Reading a minibinder's interface with prefoldin subunit beta

The starting design is an 88-residue minibinder that lies against a helix and a strand of archaeal prefoldin subunit beta.

Target sequence: MDASTQLQETVQELQLIAQQAGSISNQIREMENTLILLGTHQDGNSLFKQSGGILVQVDDKVALVEELKEGLEKFQSHVQHLVEREKELRDLYETLVKKLEVSK

Starting binder sequence: GRVPLDEDGLIALIFAVQDPNDPDFDVELQIRLFERRAEEYGAEREERDDRIVYRFRERGLTISIVREEDGTTLYLQAPNAMIAIPLN

Here is the predicted structure of the unmutated complex.
Amino acid sequence: MDASTQLQETVQELQLIAQQAGSISNQIREMENTLILLGTHQDGNSLFKQSGGILVQVDDKVALVEELKEGLEKFQSHVQHLVEREKELRDLYETLVKKLEVSK
Amino acid sequence: GRVPLDEDGLIALIFAVQDPNDPDFDVELQIRLFERRAEEYGAEREERDDRIVYRFRERGLTISIVREEDGTTLYLQAPNAMIAIPLN
């Protein structure tokens, strides 16, 4: 595979990673803001969660908070993996650009 | 500019409207105080036929004041959950 084709594939993967990181970062922010609201919930007030586009009444706030914290941890781990992959691809991009400049 | 709504400000804003045990509780005064604080934090206000909506876009929070025959309810909505707070 020549360096020009490798460069094109590297750029395409970087674009995909940026899209994935943006989507997951938005979900992380949403989950964090939801946890802050849940911290203000007083017993006796009705609590609902979003499920499949529908609000469903929640009887167990602790279970909902734990569910959100577990999801948050998984998304944060995935973002860290994407950051590491992005670094690898940026280094490869720089190498391929230099290779193409020398070959002229 | 406006003071950004940080986590402590959000907690203080929400707790200011949750005092259900005060026998002299004045719902209209509490709503006015909440509305003043929402404006100080730069919430976007929208009036609809059945409610007034305050949006805190940086936090993804929407607080709706809904007046019904049996009373006024605040709906506090975050992206993944909602709390309904009846005001007496």

All structures and binding changes described here are computed, and none was measured in the lab.

The binder's fifth strand pairs with a target strand, with backbone hydrogen bonds from M82 to target F48 and from A84 to target S46. In the loop just before it, binder N80 bonds to target T34 and Q50. Binder L76, A78 and I83 gather around L37 on the target helix, R59 holds target N33, and the binder's first helix rests on target I36 and T40. Each variant is made from the current lead, initially this design, and compared with it.

Does R59H improve binding, or is it a liability? Prediction: it is a serious liability. In a binder loop, R59 lies against target N33 and forms hydrogen bonds with it, one involving backbone. With histidine there, the binder has no reliable modelled position. The shorter, stiffer side chain probably cannot reproduce arginine's reach.

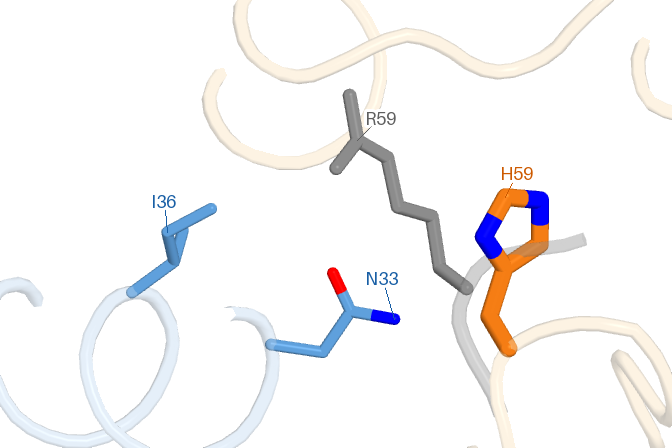
R59H beside target N33 and I36, with the old side chain in gray, the new one in orange and target residues in blue. Throughout, dashed lines are the polar contacts of just the one model drawn; the description keeps to bonds found in a majority of the models.

Does binding survive E58A/A84H intact? Prediction: no, it weakens sharply. Binder E58 only grazes target N33, while A84 belongs to the strand pairing with target S46. The variant has no trustworthy pose. A bulky ring might crowd the paired strands, but the loss of the glutamate could also matter.

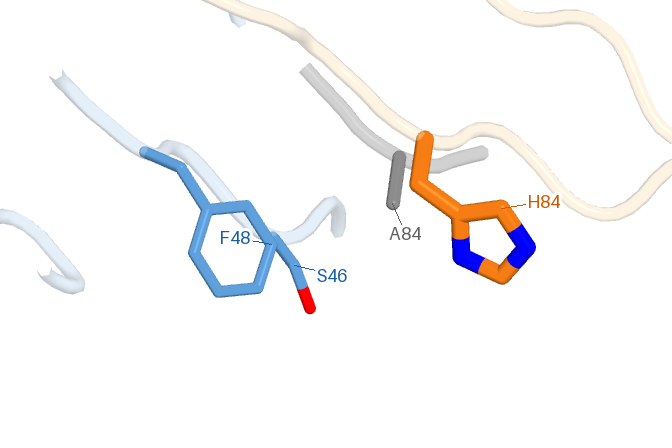
A84H with target S46 and F48.

Could A78L/M82K weaken the interaction with the target? Prediction: yes, very much so. Binder A78, in the fourth strand, sits against target T34 and L37, and M82 covers target F48 and L55. The variant's placement is uncertain. Leucine may be too large for the first site and charged lysine ill suited to the greasy second, though their effects cannot be separated.

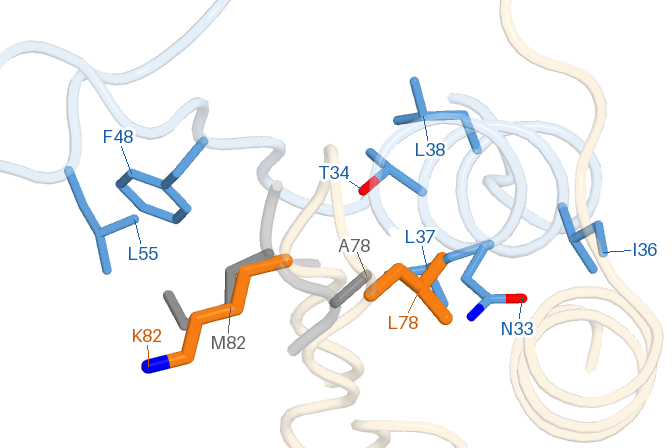
A78L/M82K laid onto the earlier design's pose, with target residues including T34, L37, F48 and L55.

Is P79H expected to be affinity-enhancing or affinity-reducing? Prediction: strongly reducing. Binder P79 touches target E30 from the loop between the fourth and fifth strands, and the histidine variant cannot be placed with confidence. Proline restricts the backbone, so it plausibly shapes the turn that presents the neighbouring residues to the target.

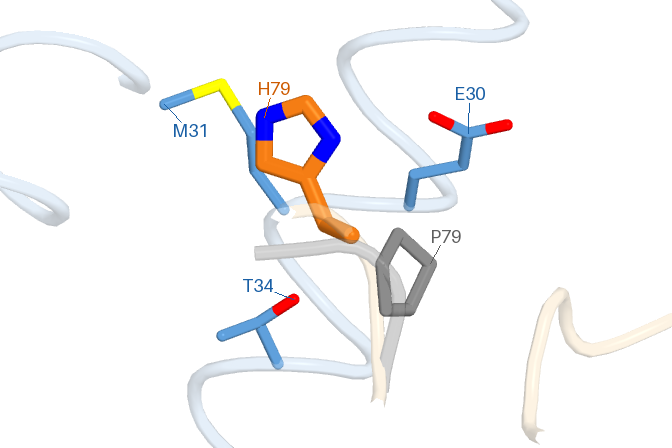
P79H near target E30, M31 and T34.

Does A84S help binding, or hurt it? Prediction: neither; it is about neutral. Serine keeps the backbone hydrogen bond that binder A84 makes with target S46. That bond needs no side-chain atoms, which probably explains why one small residue can stand in for another. With no clear gain, the lead keeps alanine.

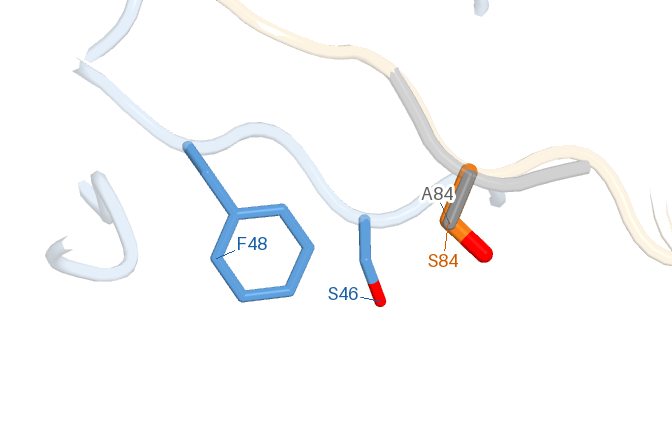
A84S alongside target S46 and F48.

Does binding come through E7Y/I83M intact? Prediction: no, it weakens. In the binder's first helix, tyrosine touches target I36 just as E7 does. In the fifth strand, methionine meets target L37 and H41 just as I83 does. These unchanged partners do not explain the decline, although flexible methionine may support a strand less well than branched isoleucine.

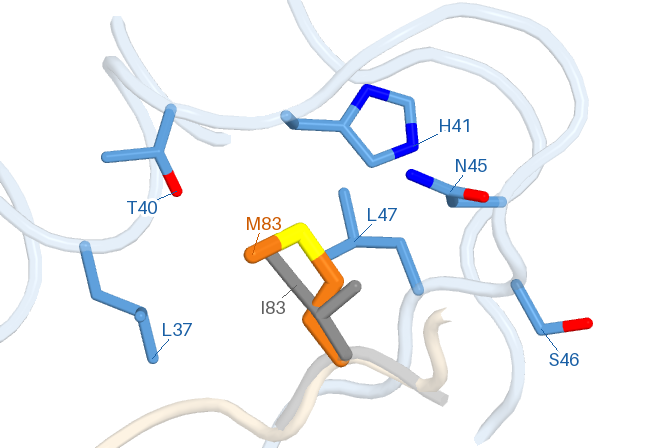
I83M with target L37, H41 and their neighbours.

Could L61F/M82Y weaken the interaction? Prediction: yes, it likely weakens it greatly. Binder L61, in the third strand, has only a glancing contact with target L37, whereas M82 lies on target F48 and L55. With both turned aromatic, no dependable pose emerges. Either rigid ring might fit poorly where a more adaptable side chain sits in the lead.

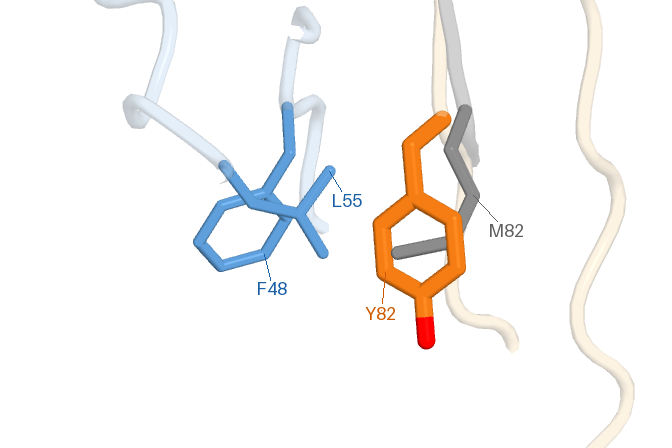
M82Y next to target F48 and L55.

Is F15L/P79H expected to raise or lower affinity? Prediction: it should lower it. Binder F15 rests on target T40 and Q42 from the loop after the first helix, and P79 meets target E30. The variant's position is again uncertain. P79H is unfavorable by itself, so this result says little about whether leucine can replace F15.

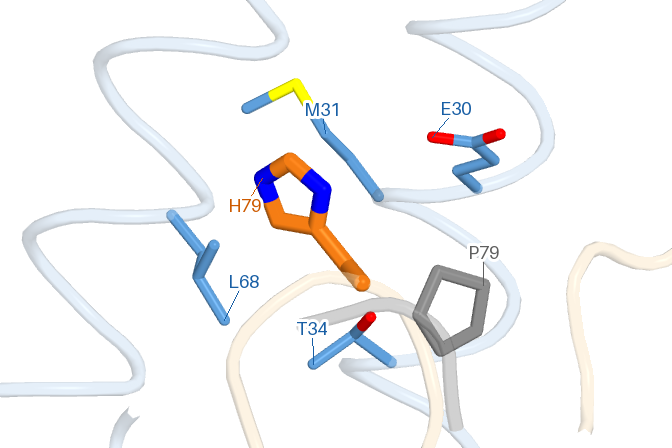
P79H with target E30, M31, T34 and L68.

Does Q77E/N80Y improve binding, or is it a liability? Prediction: it improves binding. Binder Q77 only brushes target L37 and Q50, but E77 settles against Q50 and forms a hydrogen bond with it. Binder Y80 gives up one of asparagine's hydrogen bonds to target T34, while keeping the backbone bonds to T34 and Q50 and the contact with L68. It also reaches target M31 and E30, gaining a hydrogen bond to E30.

Tyrosine seems to suit this mixed surface, offering a ring to the nonpolar side chains and a hydroxyl to the acid. Both mutations add contacts, so neither can take sole credit. The pair is carried forward as the current lead.

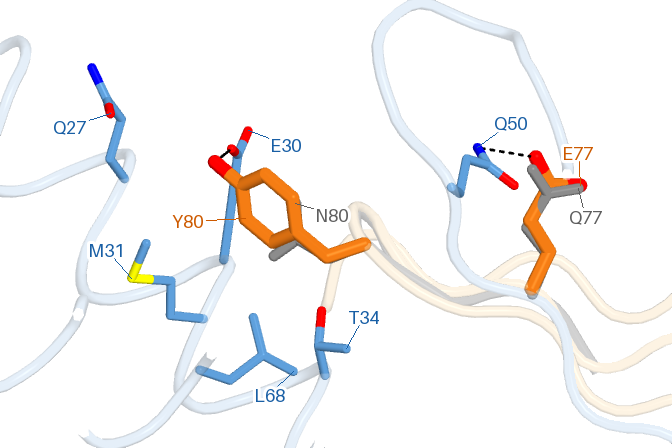
Q77E/N80Y among target E30, M31, T34, Q50 and L68.

Does binding survive Y80L/I83N intact? Prediction: no, it falls steeply. Leucine lacks the hydroxyl that binder Y80 can offer target E30, and asparagine puts a polar amide where I83 covers target L37 and H41. No reliable pose remains, and either loss could be responsible.

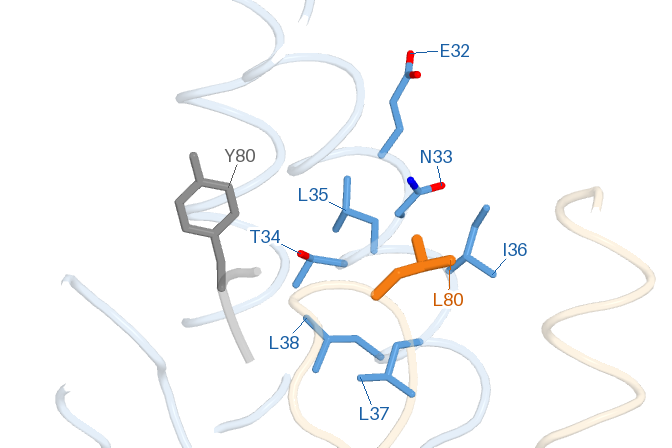
Y80L laid onto the earlier design's pose, with target residues including T34, L37 and L38.

Could A78G weaken the interaction with the target? Prediction: yes, it likely weakens it. Without the methyl group of binder A78, snug contact with target T34 and L37 dwindles to a faint touch on those residues and Q50. Binder L61 now leans on L37, but Y80 loses its hydrogen bond to target E30. The methyl probably fills a small space and steadies the adjoining loop.

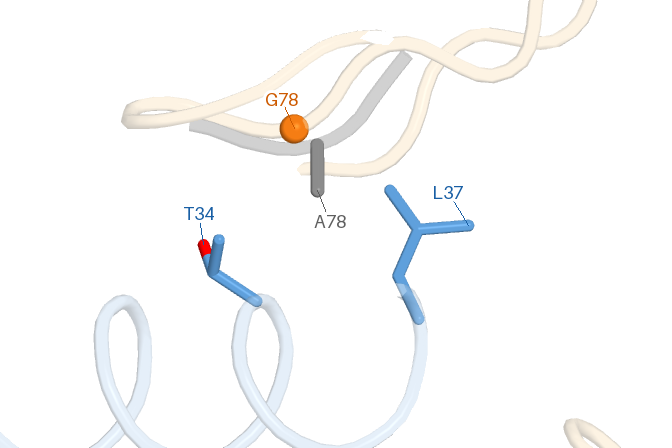
A78G facing target T34 and L37.

Is A81E/I85V expected to be affinity-enhancing or affinity-reducing? Prediction: reducing, by a large margin. Both positions are in the binder's fifth strand, where A81 touches target L38 and I85 touches target N45. The variant has no convincing placement. A charge pressed against leucine is a plausible cause, but the shorter valine may contribute.

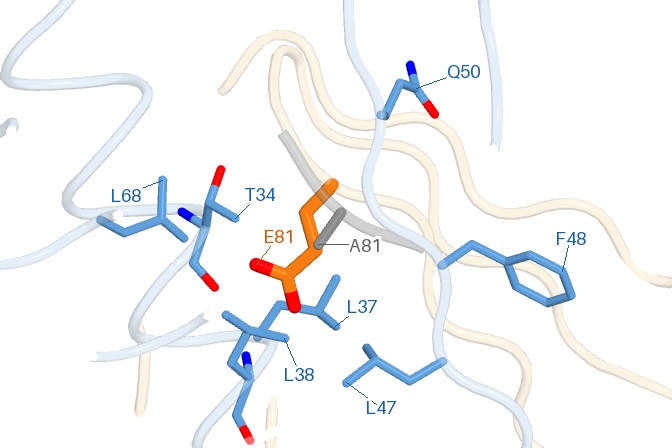
A81E laid onto the earlier design's pose, with target L37, L38, F48 and nearby residues.

Is E7Q/M82Y a help to binding, or a liability? Prediction: it is a major liability. Binder Q7 still touches target I36, and Y82 retains methionine's backbone bond to target F48 and its contacts with F48 and L55. Binder I83 even gains contact with target L47, but Y80 loses its hydrogen bond to target E30. These modest shifts hardly explain so large a drop. Both variants containing M82Y fare badly, which casts suspicion on that tyrosine without isolating it.

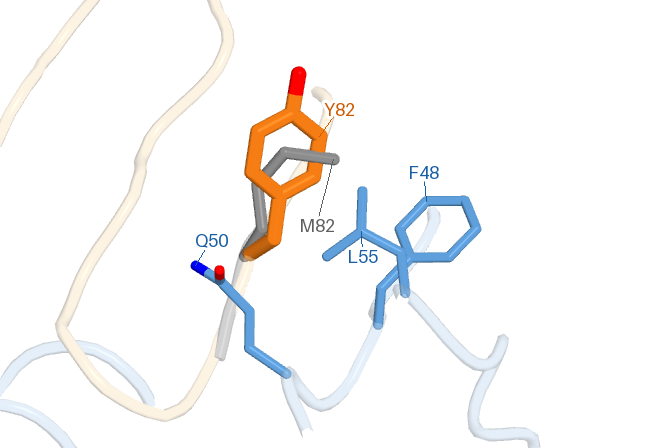
M82Y with target F48, Q50 and L55.

Does binding hold up under Y80N/M82I? Prediction: no, it weakens severely. Returning binder position 80 to asparagine removes the ring that reaches target E30 and M31, and isoleucine puts a branched side chain in place of the methionine over target F48 and L55. The pose becomes uncertain. The starting design accommodates N80, so M82I or the combination with E77 may be part of the problem.

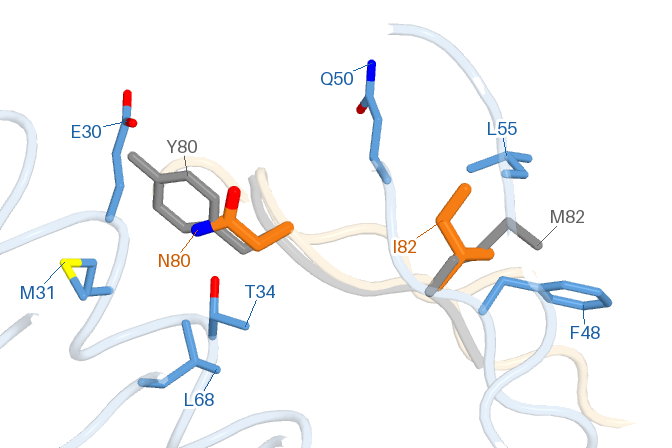
Y80N/M82I with target E30, M31, T34, F48 and L55.

Could I11S/L29A weaken the interaction? Prediction: unlikely; it should strengthen it. In the binder's first helix, I11 skims target I36, and S11 instead skims target T40. Binder position 29, in the second helix, has no lasting target contact with either side chain. The gain appears at binder L10, which now rests on target L37 and T40. Trimming the two side chains may let the first helix settle differently, though their separate roles are unknown. Both join the current lead.

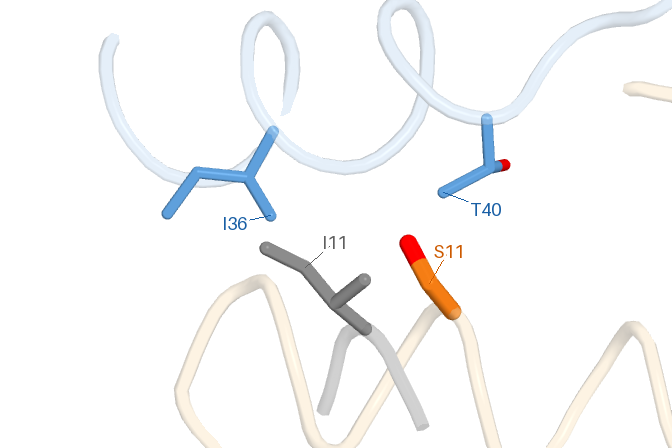
I11S near target I36 and T40.

Is Y80N/I83V expected to enhance or reduce affinity? Prediction: it should reduce it greatly. The binder again loses the tyrosine that spans target E30, M31, T34 and L68, while valine offers target L37 and H41 one carbon less than I83. The variant cannot be positioned reliably. Shrinking two nearby anchors may be too much, but the share of each is unresolved.

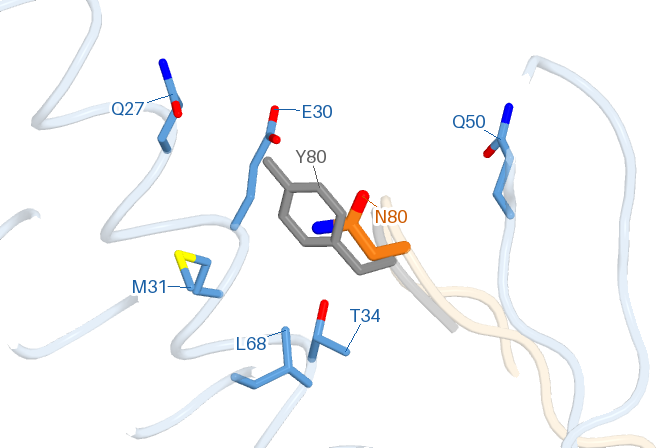
Y80N with target E30, M31, T34, Q50 and L68.

Does G60Q improve binding, or is it a liability? Prediction: it improves binding. Binder G60, in the third strand, makes only slight contact with target N33. Glutamine forms a hydrogen bond with that residue, and neighbouring binder R59 gains contact with target I36. An amide can both donate and accept hydrogen bonds, which probably makes it a good partner for asparagine. The mutation is kept.

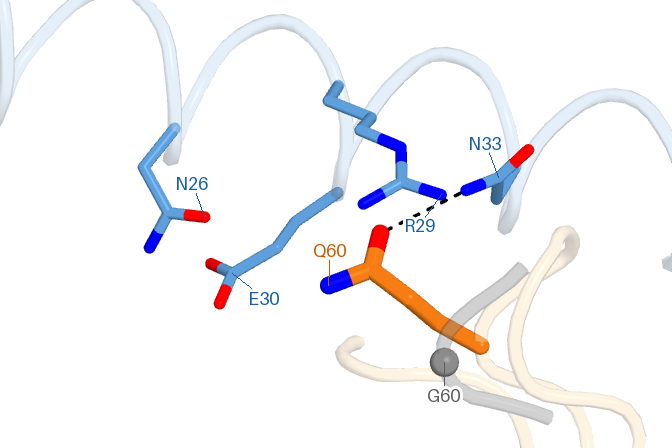
G60Q beside target N26, R29, E30 and N33.

The best design overall carries I11S/L29A/G60Q/Q77E/N80Y. It is predicted to bind far better than the starting design, and its modelled interface is confident.

Final binder sequence: GRVPLDEDGLSALIFAVQDPNDPDFDVEAQIRLFERRAEEYGAEREERDDRIVYRFRERQLTISIVREEDGTTLYLEAPYAMIAIPLN

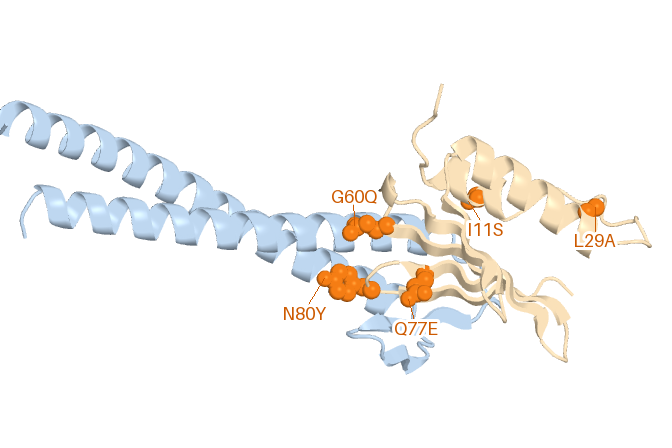
The whole final complex, with the target in pale blue, the binder in pale orange and side chains that differ from the start as orange spheres.

For this target, the predictions favor a binder that pairs backbone with the strand at S46 and F48 while covering the helix around L37. Binder L10, L61, L76, A78 and I83 supply the nonpolar cover for that leucine. Position 78 does best with alanine, and flexible M82 outperforms every variant that replaces it over target F48 and L55. Position 84 accepts small alanine or serine. In the adjoining turn, P79 is worth keeping, with Y80 reaching across target E30, M31, T34 and L68. Around this core, the favored polar partners are binder R59 and Q60 for target N33, and E77 for target Q50.

The clearest changes to avoid, on these predictions, are histidine at binder position 59 or 79 and glycine at 78. Charges at 81 or 82, bulk at 78 or 84, tyrosine at 82, and replacements for Y80 or I83 also look unfavorable, though that evidence comes only from paired mutations.